User: What are the target and the starting binder?

Expert: The target is a stress-response A/B barrel domain-containing protein from Bacteroidota, possibly just one domain of it: MNTSASPALFVHHVLFYMPAGASAADKAMLLEGLQKLARIPSIKLAHIGTPAQTSREVIERTYAYSWLCLFDNAEQEADYQQHPIHDAFRQHYAAYWEKVVIYDALGPVMS

The starting design is a 91-residue minibinder: QSARERIRRRKFEEALRSIDELARRDPSLARAAREAARLVRELYEVFEASGGRHDDEYWAAAYRLVDHLFRNPALLSDAVRRFLGALAPKV

Predicted starting complex, target first:
Amino acid sequence: MNTSASPALFVHHVLFYMPAGASAADKAMLLEGLQKLARIPSIKLAHIGTPAQTSREVIERTYAYSWLCLFDNAEQEADYQQHPIHDAFRQHYAAYWEKVVIYDALGPVMS
Amino acid sequence: QSARERIRRRKFEEALRSIDELARRDPSLARAAREAARLVRELYEVFEASGGRHDDEYWAAAYRLVDHLFRNPALLSDAVRRFLGALAPKV
Repeated sequence: MNTSASPALFVHHVLFYMPAGASAADKAMLLEGLQKLARIPSIKLAHIGTPAQTSREVIERTYAYSWLCLFDNAEQEADYQQHPIHDAFRQHYAAYWEKVVIYDALGPVMS
Repeated sequence: QSARERIRRRKFEEALRSIDELARRDPSLARAAREAARLVRELYEVFEASGGRHDDEYWAAAYRLVDHLFRNPALLSDAVRRFLGALAPKV
């Protein structure tokens, strides 16, 4: 069995928050930006999501988009952060969020 | 003065110029443009005073500017967009 195909990854997870009353057009602009950002080659897997229809009190549901990336390691995440596409993303789309929350995780712990 | 500081200064100045130009072309924007310019200055000053930190004062100033631009989309010029990008954290 080739376990190297499944092993620990660097997880980079960003929650983007938009002002109350953000329009569908504003949301579409940020989505467009995230779709371009997803093209950075060092990203192993990208997922762009919205809050799921779950309601337990501990669930954070007030963000506009969840941006979840998997990288092979921290070096690949650093490459993503310095990539020209990432610079362009900030330059063109930073006006479309009011707050971000970021969770970076290295794992799995029991490798 | 680092190259990054010079770039941020230029983006700040371009943002203010673009707001002024928009107000001159459309006087109905004058009040909203004055407020946008004030908020741009506040964000720039807070960010530079901290040495480029994304602390509570940065987010409070950024929140006020972004909220104002959402309410006044005509003021979201390319220059204002690039200014926000120059100060934004890596994501």

User: Where do they meet?

Expert: The site spans the target's strand residues His12, Phe16 and Glu98 to Val100, the loop residue Pro19, and helical residues from Tyr80 to Tyr96. The binder approaches with helices 3 and 4, the loop between them and its C-terminal tail. All structures and outcomes here are computed predictions, not experimental measurements.

User: What does W59Q do in the opening round?

Expert: With W59Q, predicted binding is greatly improved. Trp59, in the binder's helix 3, lies against the target's Glu98, Lys99 and Val100. Gln59 keeps the Lys99 contact and hydrogen-bonds to the Glu98 backbone. A polar amide probably suits this charged strand better than a bulky ring. The mutation enters the working design.

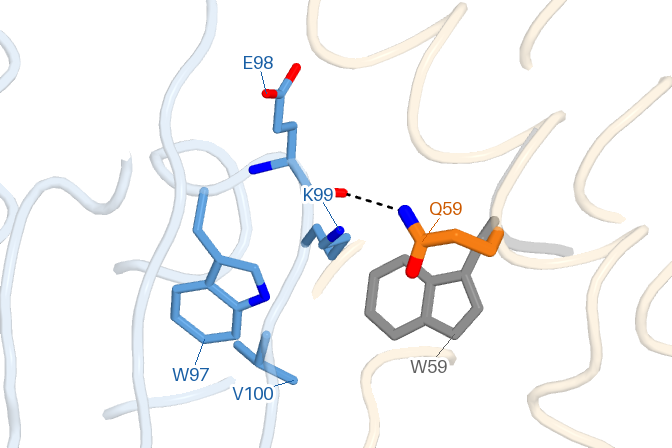
W59Q beside target Trp97, Glu98, Lys99 and Val100, with the old side chain gray, the new one orange and target residues blue. The close-ups each come from a single predicted structure, whose polar contacts are dashed; a bond that most other predictions lack is treated as absent in the text.

User: And P89I, in the binder's tail?

Expert: P89I is predicted to be very harmful. Pro89 only grazes the target's Arg90 and Val100, yet with isoleucine the binder has no reliable placement. Proline restricts the backbone, so it may serve to shape the tail. It stays.

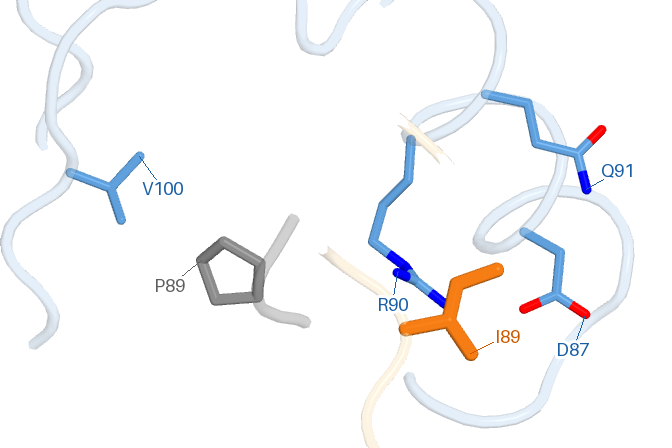
P89I laid onto the earlier pose, near target Asp87, Arg90, Gln91 and Val100.

User: What happens with L76F?

Expert: The modelled interface deteriorates sharply. Leu76, in the loop after helix 3, rests on the target's Ala95, whereas Phe76 meets His92 and the binder shifts. Its Tyr63 loses target Glu98, and its Asp56 comes near that same negative charge. The ring seems too large for the original seat, so leucine remains.

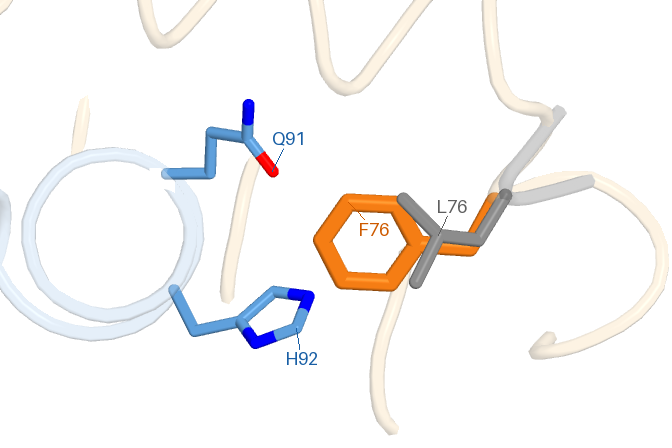
L76F near target Gln91 and His92, with the old binder laid onto the new pose.

User: How does K90L fare in the tail?

Expert: Predicted affinity is much lower. The binder's Lys90 lies along the target's Gln81 and His86, while leucine trades Gln81 for Arg90. Helix 3 also loses contacts with target Pro19 and Glu98 and gains some with Ala95. A shorter, nonpolar side chain may be a poor match for these polar neighbors. Lysine is kept.

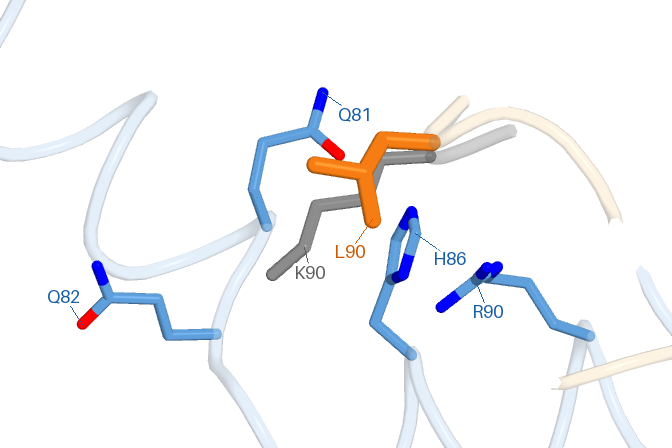
K90L with target Gln81, Gln82, His86 and Arg90.

User: What about Y63W, in helix 3?

Expert: The predicted effect is strongly negative, so Tyr63 stays. Tyrosine sits against the target's Glu98, and tryptophan keeps that contact while adding Pro19. The contacts alone do not explain the drop.

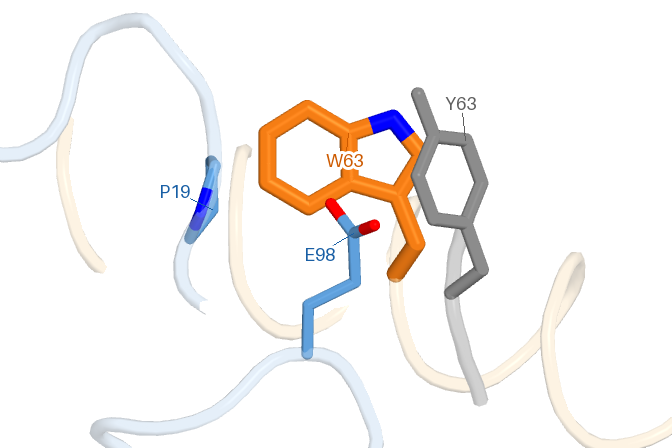
Y63W beside target Pro19 and Glu98.

User: How does K90I compare with the working design?

Expert: Predicted binding is reduced, though less than with leucine. Ile90 touches the target's Gln81 and His86 just as lysine does, but the binder's Asp67 now approaches the like-charged target Glu98. Both nonpolar replacements lose ground, suggesting that lysine's length or charge matters. It is retained.

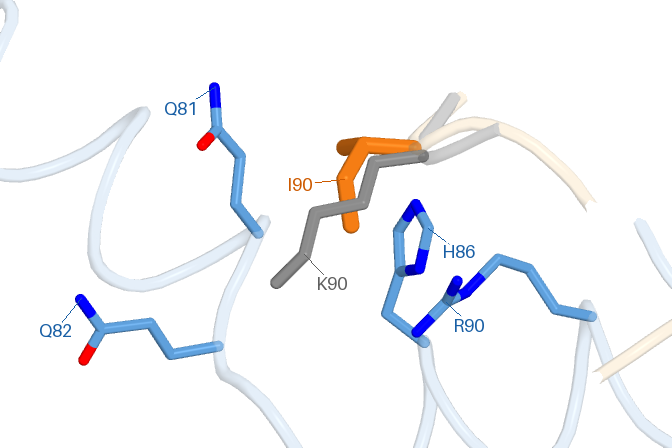
K90I with target Gln81, Gln82, His86 and Arg90.

User: What does G85E do in helix 4?

Expert: The predicted effect is heavily negative. The backbone of the binder's Gly85 hydrogen-bonds to the target's Arg90, and with glutamate no dependable pose emerges. An acid near arginine might look attractive, but such a close approach may leave no room for a side chain. Glycine stays.

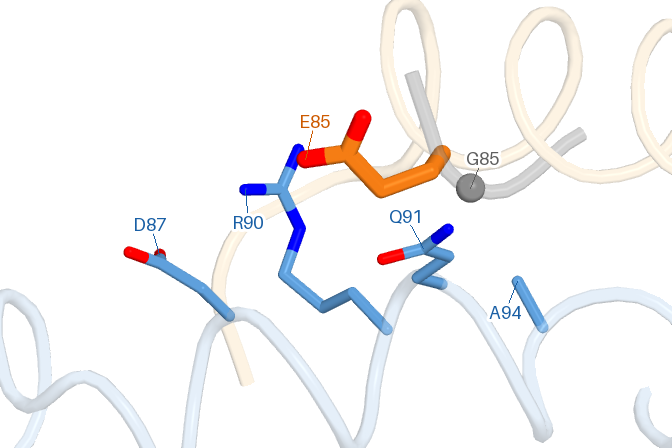
G85E near target Asp87, Arg90, Gln91 and Ala94.

User: What if position 59 is shortened with Q59N?

Expert: Predicted binding is essentially unchanged. Asn59 still touches the target's Lys99 but lacks glutamine's hydrogen bond to the Glu98 backbone, while helix 3 picks up contacts with target Pro19 and Trp97. That bond therefore seems dispensable, and the earlier gain may owe more to replacing tryptophan with an amide. The working design keeps Gln59.

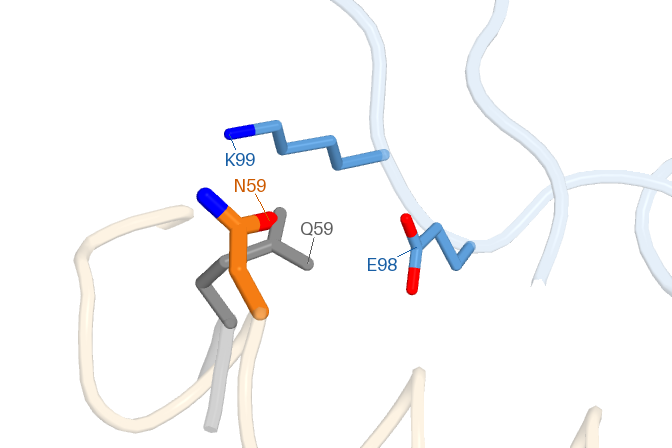
Q59N beside target Glu98 and Lys99.

User: And Q59T?

Expert: This mutation is predicted to be harmful. Thr59 holds no steady contact with the target, losing both Glu98 and Lys99, and the binder's Asp67 nears the negative Glu98. Threonine is probably too short to reach Lys99, which both amides touch. Glutamine remains.

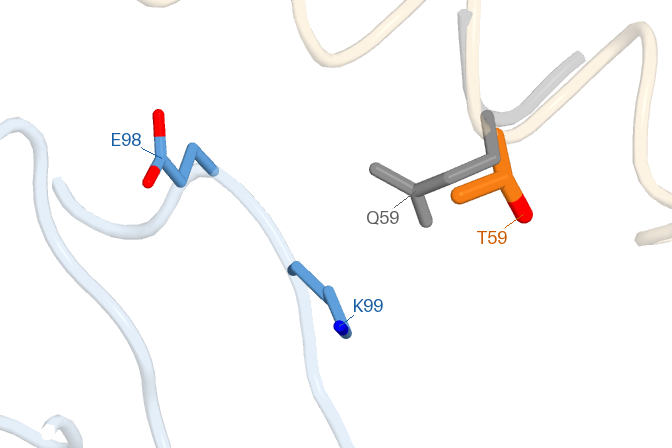
Q59T beside target Glu98 and Lys99.

User: What comes of P89E?

Expert: Predicted binding is severely reduced. Proline's light touch on the target's Arg90 and Val100 gives way to a binder with no trustworthy pose. Since an acidic and a hydrophobic replacement end the same way, proline's rigidity is the likely common loss. Pro89 is kept.

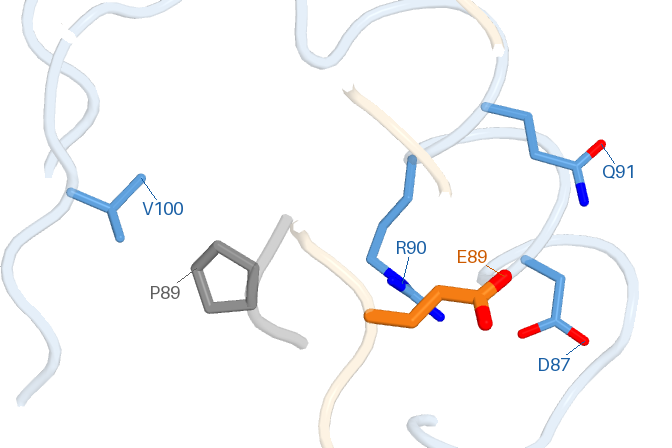
P89E laid onto the earlier pose, near target Asp87, Arg90, Gln91 and Val100.

User: How does V66L turn out, in helix 3?

Expert: The modelled interface deteriorates. Val66 contacts the target's Pro19 and Glu98, while Leu66 contacts Ala95 and Glu98, and the binder's Phe70 loses target Met18. Leucine branches farther from the backbone, which may fit this spot less well. Valine stays.

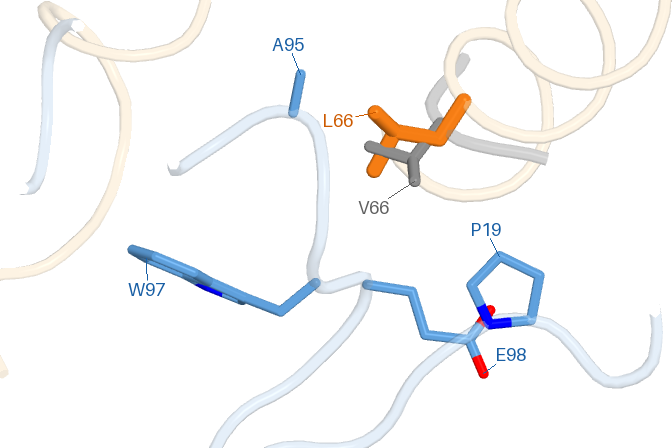
V66L among target Pro19, Ala95, Trp97 and Glu98.

User: What about R81K, in helix 4?

Expert: R81K is predicted to be helpful. The binder's Arg81 hydrogen-bonds to the target's Tyr96, whereas Lys81 only brushes Gln91, His92, Ala95 and Tyr96. The binder's Val66 also loses target Pro19. The contacts offer no clear reason for the gain, although a slimmer positive group may be easier to accommodate. Lys81 joins Gln59 in the working design.

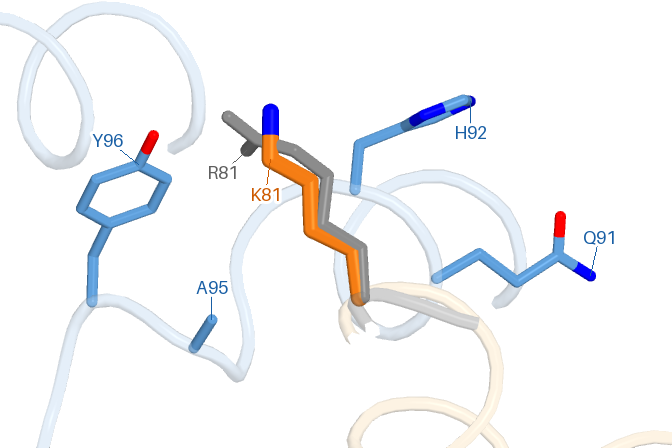
R81K near target Gln91, His92, Ala95 and Tyr96.

User: And V91H, at the binder's C-terminus?

Expert: Predicted affinity is far lower. Val91 nestles against the target's Phe16, Phe89 and Val100, with its backbone hydrogen-bonded to His12, Tyr80 and His86. With histidine, the binder cannot be placed with confidence. A larger, polar ring presumably fits this hydrophobic pocket badly, putting those bonds at risk too. Valine is retained.

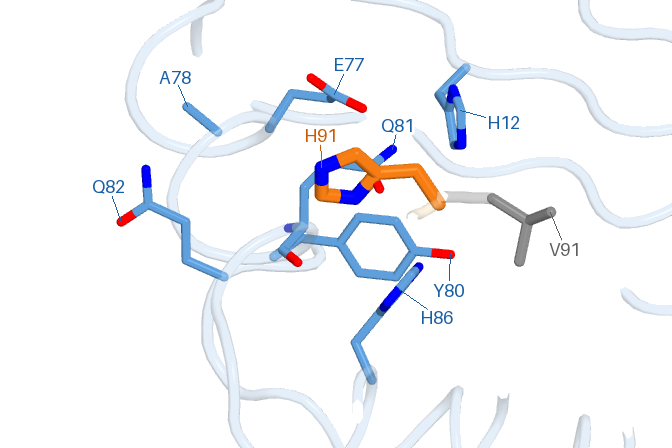
V91H laid onto the earlier pose, with target His12, Glu77, Ala78, Tyr80, Gln81, Gln82 and His86.

User: What does K90R change?

Expert: K90R is predicted to be harmless, with no clear gain. Arginine keeps lysine's contacts with the target's Gln81 and His86, adding a hydrogen bond to the Gln81 backbone and a salt bridge to Asp87. It also nears the target's own Arg90, and that repulsion may cancel the benefit. Lys90 stays.

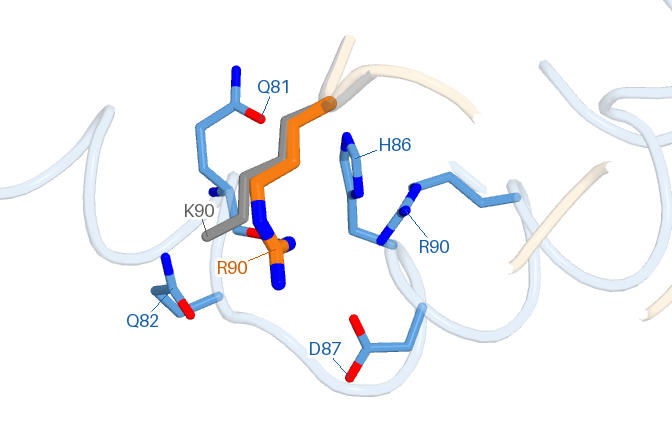
K90R with target Gln81, Gln82, His86, Asp87 and Arg90.

User: How about V66I?

Expert: Predicted binding is about unchanged. Val66 now touches only the target's Glu98, and Ile66 adds Trp97. Isoleucine shares valine's branching next to the backbone, which may be why it is tolerated better than leucine. The working design keeps valine.

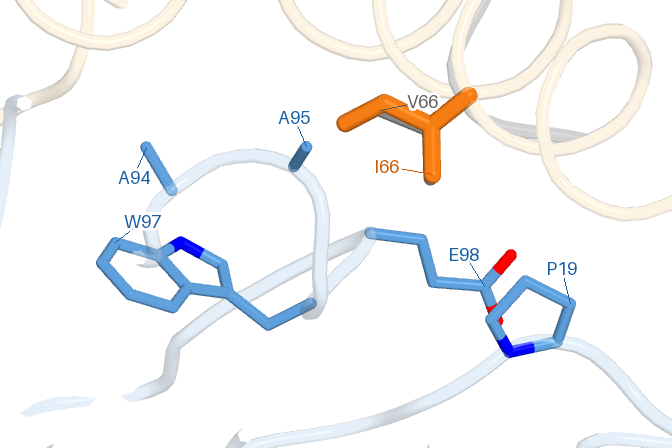
V66I among target Pro19, Ala94, Ala95, Trp97 and Glu98.

User: What happens with F70S, in helix 3?

Expert: The modelled interface improves. Phe70 spreads across the target's Met18, Pro19, Ala22, Asp26 and Tyr96, while Ser70 touches only Pro19. Meanwhile the binder's Val66 regains target Pro19 and adds Trp97, so removing the ring may let the helix settle more snugly. Ser70 is carried forward.

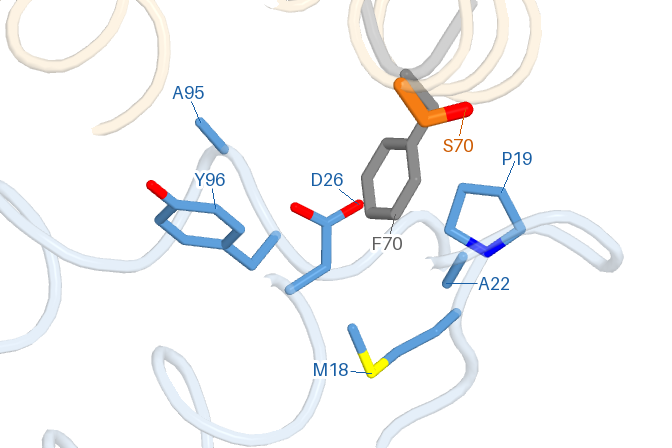
F70S with target Met18, Pro19, Ala22, Asp26, Ala95 and Tyr96.

User: Which design is best overall?

Expert: The one carrying W59Q/F70S/R81K, whose interface is confidently modelled and whose predicted binding is greatly improved over the start: QSARERIRRRKFEEALRSIDELARRDPSLARAAREAARLVRELYEVFEASGGRHDDEYQAAAYRLVDHLSRNPALLSDAVKRFLGALAPKV

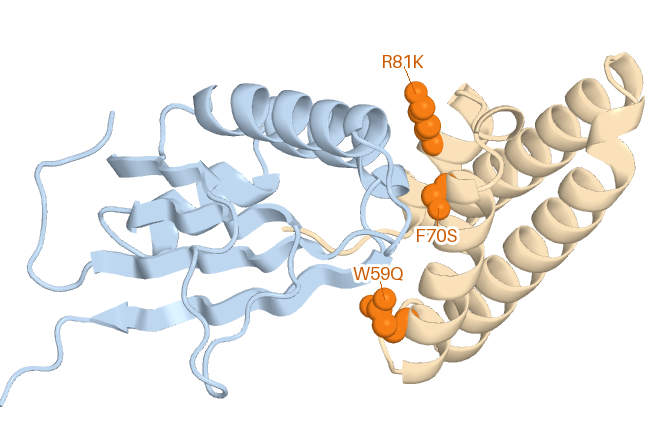
The whole final complex, with the target pale blue, the binder pale orange and side chains that differ from the start as orange spheres.

User: So what does this target want from a binder?

Expert: The predictions favor a tail ending in a compact hydrophobic residue, Val91, set against the target's Phe16, Phe89, Trp97 and Val100, with backbone hydrogen bonds to His12, Tyr80 and His86. Leading into it, they favor binder Gly85 and Pro89, then a long, positive lysine or arginine at 90, along target Gln81 and His86.

On helix 3, they favor an amide at 59 beside target Lys99, tyrosine at 63 and valine or isoleucine at 66 against target Glu98, and a small serine at 70 by target Pro19. The binder's Leu76 and Leu84 cover target Ala95, and lysine is preferred to arginine at 81, beside target Tyr96.

They argue against tryptophan at binder positions 59 and 63, phenylalanine at 70 and 76, threonine at 59, leucine at 66, nonpolar residues at 90, and replacing Gly85, Pro89 or Val91. On this surface, added bulk or extra contacts alone do not bring higher predicted affinity.